Researcher: This site on a bacterial NYN domain-containing protein mixes exposed hydrophobic side chains with charged ones, so a binder must cover a greasy surface without stranding the charges beside it.

The target sequence is: MEKDINNIAFIDGQNLYLGTKQDGWSVDLTKLRIYLKDKYKIKDAYYFLGYLNEENNELYKQIQKSGFIVVFKEHNEYALTKKKGNVDTDIVFEIMKSMIDNNFNKIVLVSGDGDYKKVVDYLIEKDRFEKILFPNIKFASSLYKKLGNNFFTHLGREDVKIKIKN

The starting nanobody is: EVQLVESGGRLVRTGGSLRLSCAASGSTSSIYYMGWFRQAPGKEREVVALINTRGGITWHADFVKGRFTISRDNAKNTVYLQMNSLKPEDTAVYYCAASSPQPSRTYWGQGTQVTVSS

Modelled complex:
Amino acid sequence: MEKDINNIAFIDGQNLYLGTKQDGWSVDLTKLRIYLKDKYKIKDAYYFLGYLNEENNELYKQIQKSGFIVVFKEHNEYALTKKKGNVDTDIVFEIMKSMIDNNFNKIVLVSGDGDYKKVVDYLIEKDRFEKILFPNIKFASSLYKKLGNNFFTHLGREDVKIKIKN
Amino acid sequence: EVQLVESGGRLVRTGGSLRLSCAASGSTSSIYYMGWFRQAPGKEREVVALINTRGGITWHADFVKGRFTISRDNAKNTVYLQMNSLKPEDTAVYYCAASSPQPSRTYWGQGTQVTVSS
């Protein structure tokens, strides 16, 4: 058996949904969770949704049953008026919490956003970054494309999509 | 529910010092991490420092190491950010954040403005 590889994944849920939908397909979350385990040795996968909406309870249950740890923002008046469900900072917070606990090997990000560049560069410097997986290559930031195939890929590749699409 | 209130932001000169405070109230026994983020005009919010509330283990971003120190007063449910050797690029709104682990929840304060004049 391989050494106990314990990688953590952080998924921007809205970015995943919108990116794949715009590319003409959708993700089966159970298959994605299996893919993350098999390909990237993911032990814990955090799925970020923004603010809790009670009308979506069945969606939340489905995500949890697929094997993800669901993360919500808690409401307060100031955060609601200034952030309309953007989870970038929340993802950075969870990544840095993991760094403090220091009980994992490497990080995988699933997002198409450039807002993580500083934390990704930091993780690469500390040898704690595995890969960023873009839901849609067409909207991948050029900042991440420069990282090369060692740290950058996308979910729209046929060899990946066949394994995770509905 | 947890509420976070930041205080202490003000105008200071380059090279000066400032101490920010963040008081937590409500269901604070479930708070596992607290920390400081900042957002300068036109820039994305970035993490400055974090503290584990159980063991007091801290983390500081490289751009503030040696200048800023996060600390916590458990008796008052308050975290502090001691900011020394301030630079104009430290000008930002500073936000307090807290996190519970089960379920994973993130709480944010309203922010306090720090302005460093040249």

Modeller: The structures and outcomes are all computed, so experiments might show something different. Numbering is sequential along each chain and follows no antibody scheme. The nanobody's three CDR loops and framework gather around a target helix bearing Phe93, Met96, Lys97 and Ile100, while CDR3 also reaches target Glu74 in a loop. Each candidate carries swaps in the binder and is compared with the parent sequence, the best design so far.

Researcher: Does the Leu50Tyr candidate bind more tightly than the parent sequence in the model?

Modeller: No, far less tightly, by prediction. Leu50 in CDR2 rests against target Phe93, Met96 and Ile100. With tyrosine, no reliable complex emerges; its larger, polar-tipped ring may not fit this hydrophobic patch.

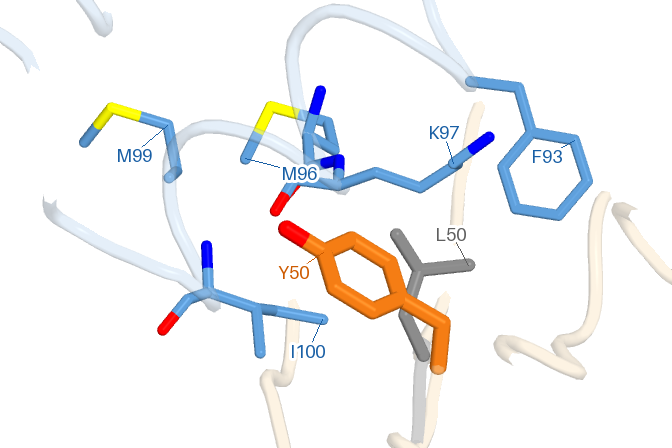
Leu50Tyr is overlaid on the parent's pose, old side chain gray and new orange, with target Phe93, Met96 and Ile100 in blue. Dashes in these pictures mark polar contacts in a single prediction; some don't hold up in repeat predictions, and the text doesn't count them.

Researcher: Could Gln102Gly with Arg105Pro boost affinity?

Modeller: Yes, predicted binding improves, and both CDR3 swaps carry forward. Pro105 touches target Glu74 without arginine's salt bridge. Gln102 has no steady partner, whereas the backbones of Gly102 and Ser100 now hydrogen-bond to target Lys97, and that of Ser104 to target Glu94. Flexible glycine and rigid proline may together reshape the loop.

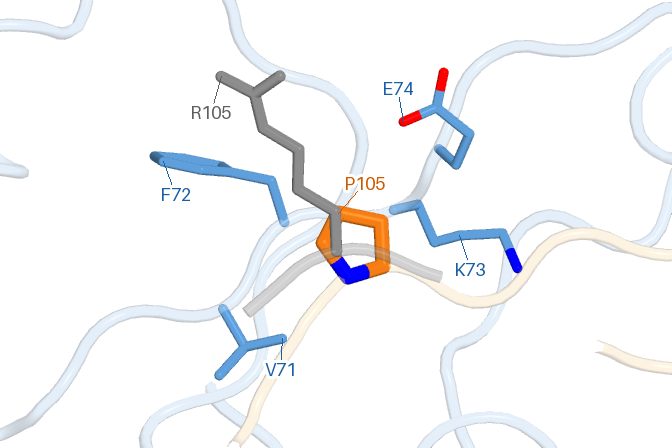
Arg105Pro is shown beside target Val71 through Glu74.

Researcher: Is Ala98Met with Gly102Asp going to bind worse?

Modeller: Yes, far worse in the prediction. In CDR3, Ala98 only grazes target Phe93, and Gly102 bonds to target Lys97. The candidate cannot be placed confidently, so crowding by methionine or an unwelcome charge remains a guess.

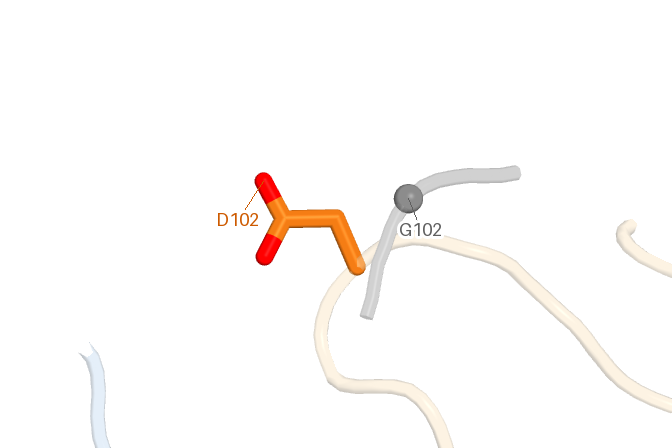
Gly102Asp is overlaid on the parent's pose, with no target residue close enough to draw.

Researcher: Does Ile57Ser tighten modelled binding?

Modeller: No, it is predicted to loosen it. Both side chains at this CDR2 position touch target Ile100, but small, polar serine probably offers it less hydrophobic surface.

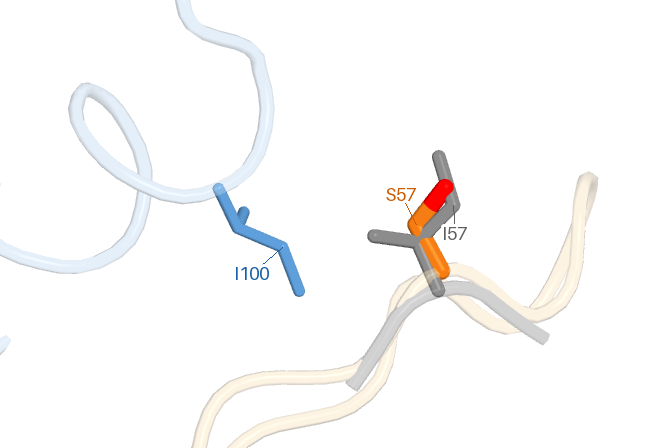
Ile57Ser is shown with target Ile100.

Researcher: Could Ser99Ile with Thr106Asp strengthen binding?

Modeller: No, computed binding falls sharply, leaving no dependable pose. Both original CDR3 residues lie against target Phe93, and Ser99 hydrogen-bonds to target Lys97. Losing a hydroxyl at 99 or putting a charge beside the ring could each be costly.

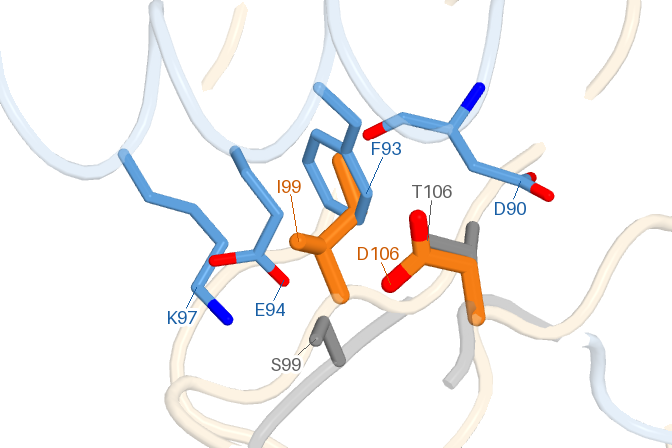
Ser99Ile and Thr106Asp are overlaid on the parent's pose near target Asp90, Phe93, Glu94 and Lys97.

Researcher: Will Ser104Pro with Pro105Gly bind worse?

Modeller: Yes, much worse, the model predicts. Position 104 loses its backbone bond to target Glu94, and Gly105 scarcely reaches target Glu74. Proline has no backbone NH to donate, and glycine loosens a loop, so either may contribute.

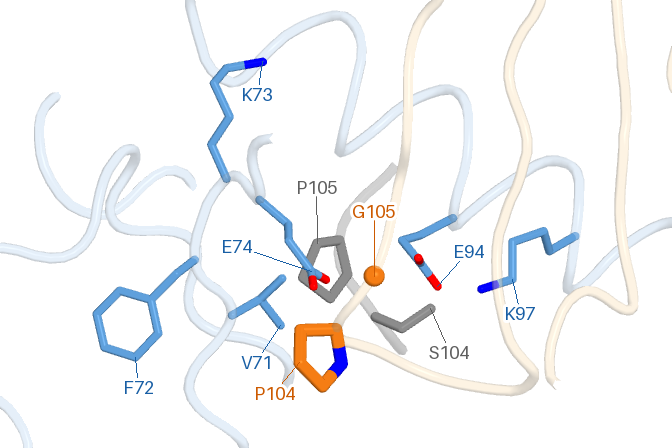
Ser104Pro and Pro105Gly are shown with target Phe72, Glu74 and Glu94.

Researcher: Does Pro101Ser with Pro105Arg bind more tightly?

Modeller: No, predicted binding is far weaker. Position 101, previously without a steady contact, just brushes target Lys97. Arg105 regains the salt bridge to target Glu74, but Ser104 loses its bond to target Glu94. Loop shape may matter more than that charge pair.

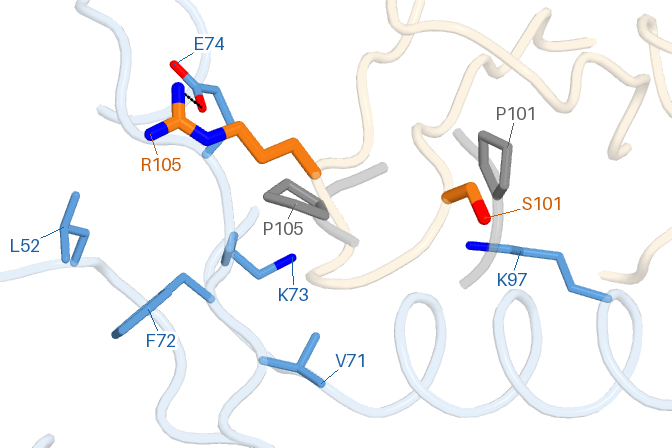
Pro101Ser and Pro105Arg are shown with target Glu74 and Lys97.

Researcher: Could Thr106Ile raise affinity?

Modeller: No, it is expected to lower it. Isoleucine keeps the contact with target Phe93 and adds one with target Asp90, but binder Trp108 loses its hydrogen bond to that aspartate, and Ser104 its bond to target Glu94. A larger, nonpolar group probably suits this acidic edge poorly.

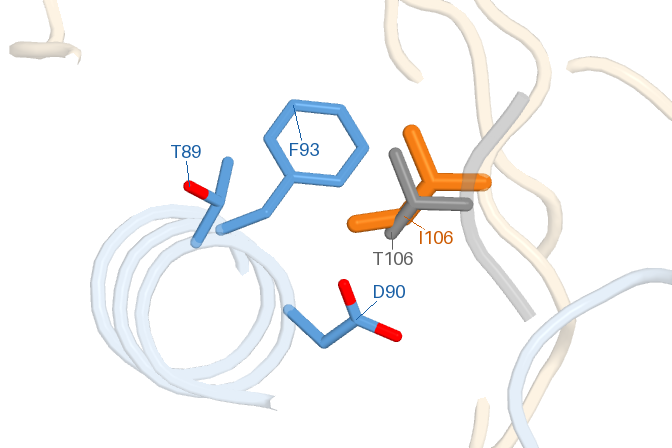
Thr106Ile is shown with target Thr89, Asp90 and Phe93.

Researcher: Is Gly55Thr going to bind worse?

Modeller: No, it is predicted to bind better, and joins the parent sequence. Neither residue at this CDR2 position steadily touches the target, so contacts do not explain the gain.

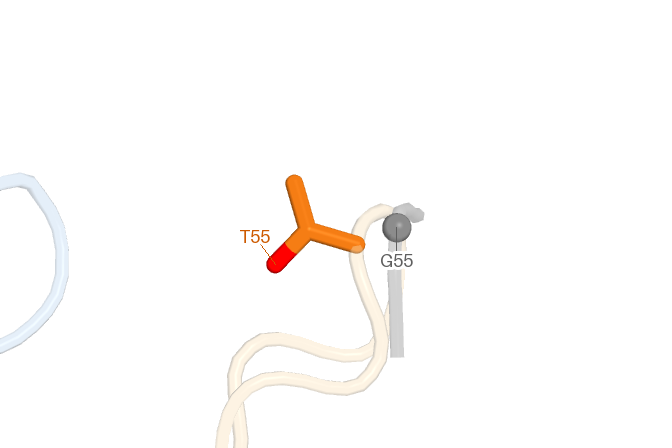
Gly55Thr is shown with no target residue within drawing range.

Researcher: Does Ser99Asn with Pro105Glu hold the target more tightly?

Modeller: No, far less tightly in the model, which finds no convincing arrangement. Asparagine may crowd Ser99's place against target Phe93 and Lys97, while glutamate would replace proline's contact with target Glu74 with a like charge.

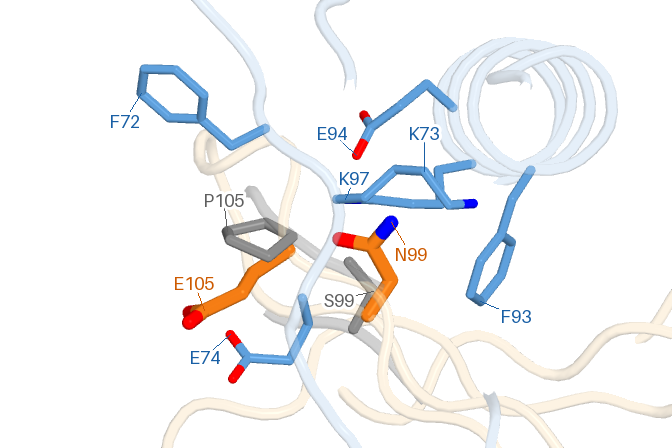
Ser99Asn and Pro105Glu are overlaid on the parent's pose near target Glu74, Phe93 and Lys97.

Researcher: Could Ala97Leu with Pro103Met boost binding?

Modeller: No, predicted binding drops steeply. Binder Leu97 still meets target Phe93, but position 103 leaves target Tyr46 and Ile69 for Phe72. The nanobody shifts, and its Pro105 and Tyr107 lose target Glu74. The original fit may lack room for the added bulk.

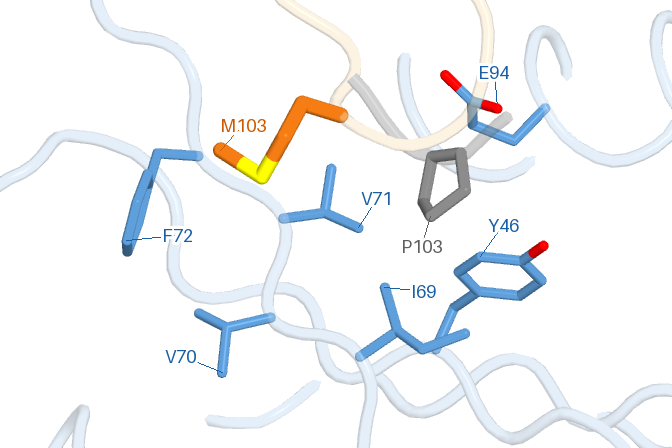
Pro103Met is shown with target Tyr46, Ile69 and Phe72.

Researcher: Will Tyr33Asn with Tyr107Ala bind worse?

Modeller: Yes, far worse by prediction, with no trustworthy pose. Tyr33 in CDR1 lies along target Lys97 and hydrogen-bonds to target Asp101, while Tyr107 in CDR3 covers target Glu74. The shorter replacements probably cannot span those distances.

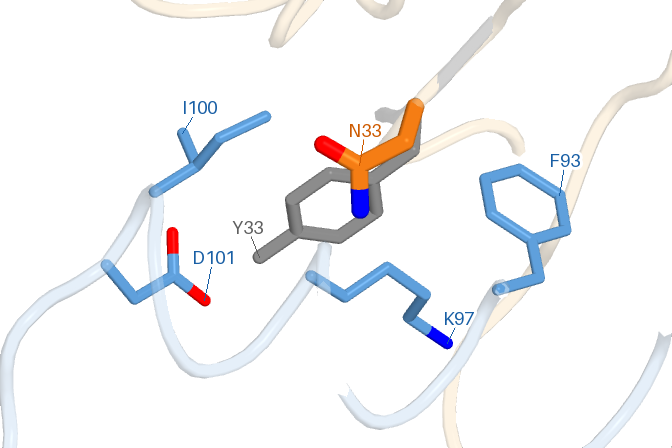
Tyr33Asn is overlaid on the parent's pose near target Phe93, Lys97 and Asp101.

Researcher: Does Ser100Gly with Tyr107Leu bind more tightly?

Modeller: Yes, modelled binding tightens, and both swaps stay. Gly100 keeps the backbone bond to target Lys97, and Leu107 still touches target Glu74, so that contact needs no ring. Binder Ser99 gains a hydrogen bond to target Glu94 and Pro105 reaches target Phe72, though Pro103 leaves target Ile69. The loop may settle better, but neither swap can be credited alone.

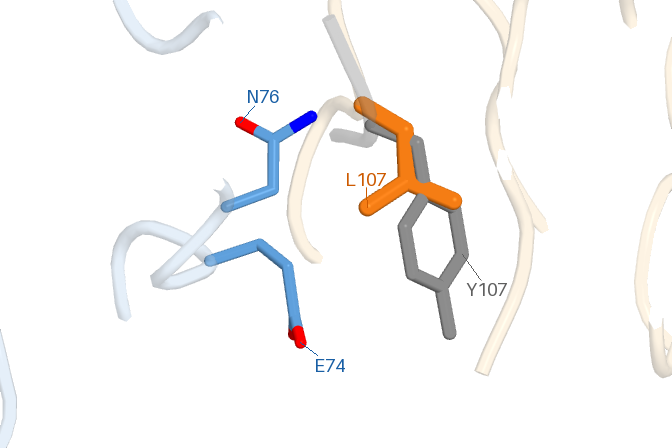
Tyr107Leu is shown with target Glu74 and Asn76.

Researcher: Could Ser104Pro with Pro105Arg improve affinity?

Modeller: No, a large loss is predicted. Position 104 gives up its bond to target Glu94, and arginine only skims target Glu74, where proline meets both that residue and Phe72. Binder Ser99 and Gly100 each lose a hydrogen bond too, suggesting a disturbance along CDR3.

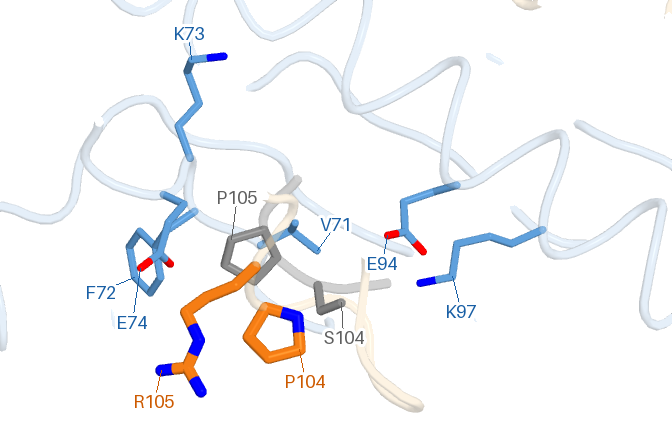
Ser104Pro and Pro105Arg are shown with target Phe72, Glu74 and Glu94.

Researcher: Is Ile57Ser with Gly102Gln going to bind worse?

Modeller: No, better in the prediction, and both carry forward. Ser57 hardly reaches target Ile100. In place of glycine's backbone bond, Gln102 nestles against target Tyr46 and Lys97 and hydrogen-bonds to target Ser98 and the Glu94 backbone. Since Ile57Ser alone fares worse in an earlier parent, glutamine probably supplies the gain. It lacks these contacts in the starting design, so the altered loop may be what positions it.

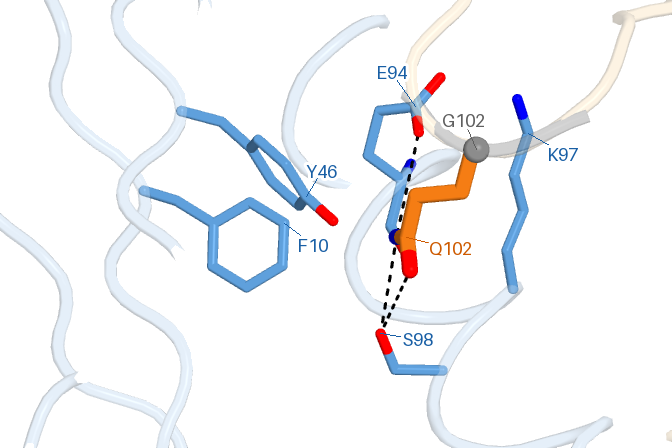
Gly102Gln is shown with target Tyr46, Glu94, Lys97 and Ser98.

Researcher: Does Leu50Tyr with Leu107Tyr tighten binding?

Modeller: No, computed binding is much weaker. The nanobody moves, and neither tyrosine keeps a steady contact, forfeiting the leucines' hold on the target's helix and Glu74. Position 50 is the likelier cause, since that swap is damaging alone and earlier parents accommodate Tyr107.

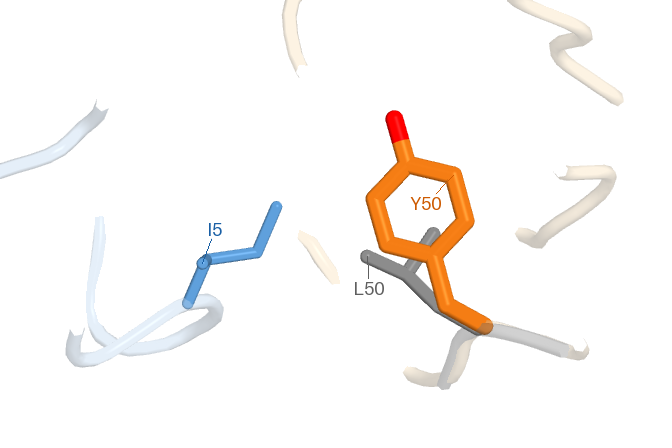
Leu50Tyr is shown near target Ile5, with the parent overlaid on the new pose.

Researcher: Could Ser104Tyr boost affinity?

Modeller: No, predicted affinity declines. The backbone bond to target Glu94 survives, but the ring adds no contact. Binder Thr106 gains a hydrogen bond to target Asp90, while Trp108 loses one to target Asn76 and framework Glu44 nears the like-charged target Asp88. Those costs may outweigh the gain.

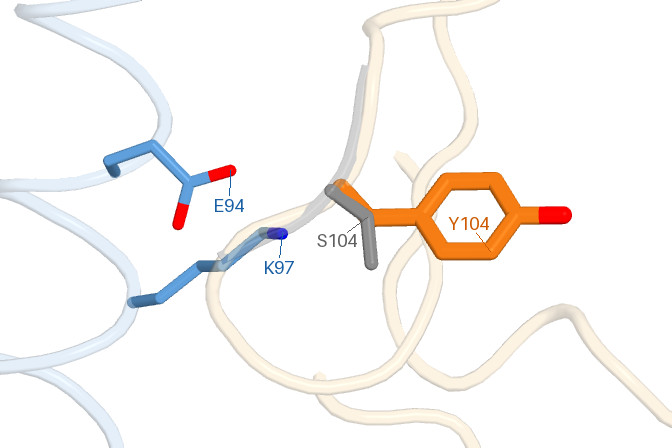
Ser104Tyr is shown with target Glu94 and Lys97.

Researcher: Will Ser104Phe with Leu107Asn bind worse?

Modeller: Yes, it is predicted to bind far worse. Phe104 leans on target Phe72 and Glu74 instead of bonding to Glu94. Asn107 keeps little of leucine's contact with target Glu74, and binder Gln102 slips off target Lys97. The new ring contacts apparently cannot repay these losses.

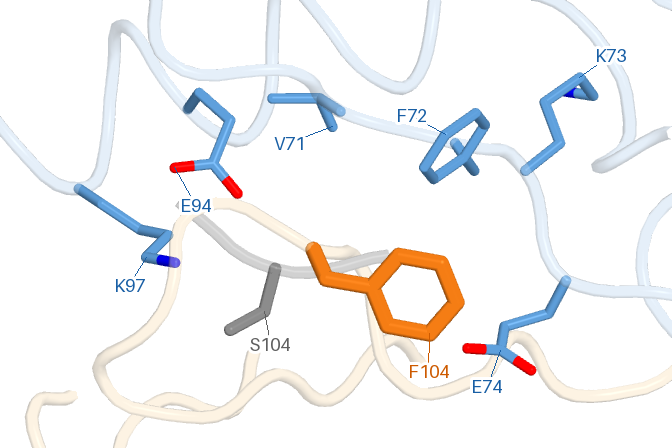
Ser104Phe is shown with target Phe72, Glu74 and Glu94.

Researcher: Which candidate ranks highest overall?

Modeller: The one carrying Gly55Thr, Ile57Ser, Ser100Gly, Arg105Pro and Tyr107Leu, with Gln102 restored. It is predicted to bind far better than the start, with a confidently modelled interface.

Its sequence is: EVQLVESGGRLVRTGGSLRLSCAASGSTSSIYYMGWFRQAPGKEREVVALINTRTGSTWHADFVKGRFTISRDNAKNTVYLQMNSLKPEDTAVYYCAASGPQPSPTLWGQGTQVTVSS

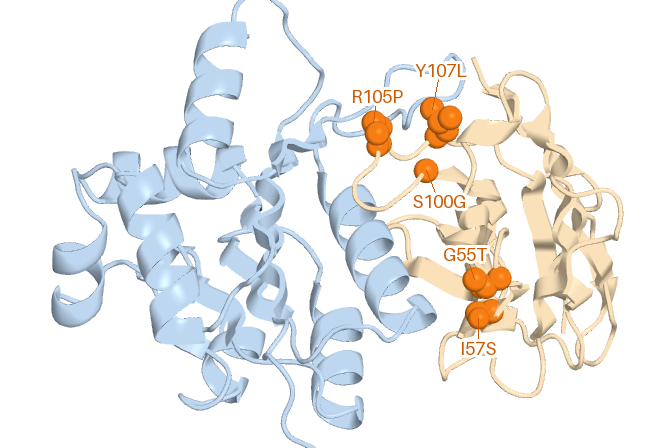
The final complex shows the target in pale blue, the binder in pale orange, and side chains differing from the start as orange spheres.

Researcher: What does this target want from a binder?

Modeller: The predictions favor hydrophobic cover for the target's Phe93, Met96 and Ile100, supplied by binder Leu50 and Trp59, with small Ala97, Ser99 and Thr106 around the phenyl ring and Tyr33 reaching target Asp101. In CDR3, they favor backbone bonds from Gly100 and Ser104 to target Lys97 and Glu94, prolines at 103 and 105, a well-placed glutamine amide at 102, and leucine at 107 beside target Glu74. Threonine is preferred at binder position 55, for unclear reasons.

They disfavor tyrosine at binder positions 50 and 104, isoleucine at 106, and serine at 57 on its own. Paired swaps that move those prolines, enlarge the small residues around target Phe93 or add acidic groups to CDR3 also fare poorly in the model.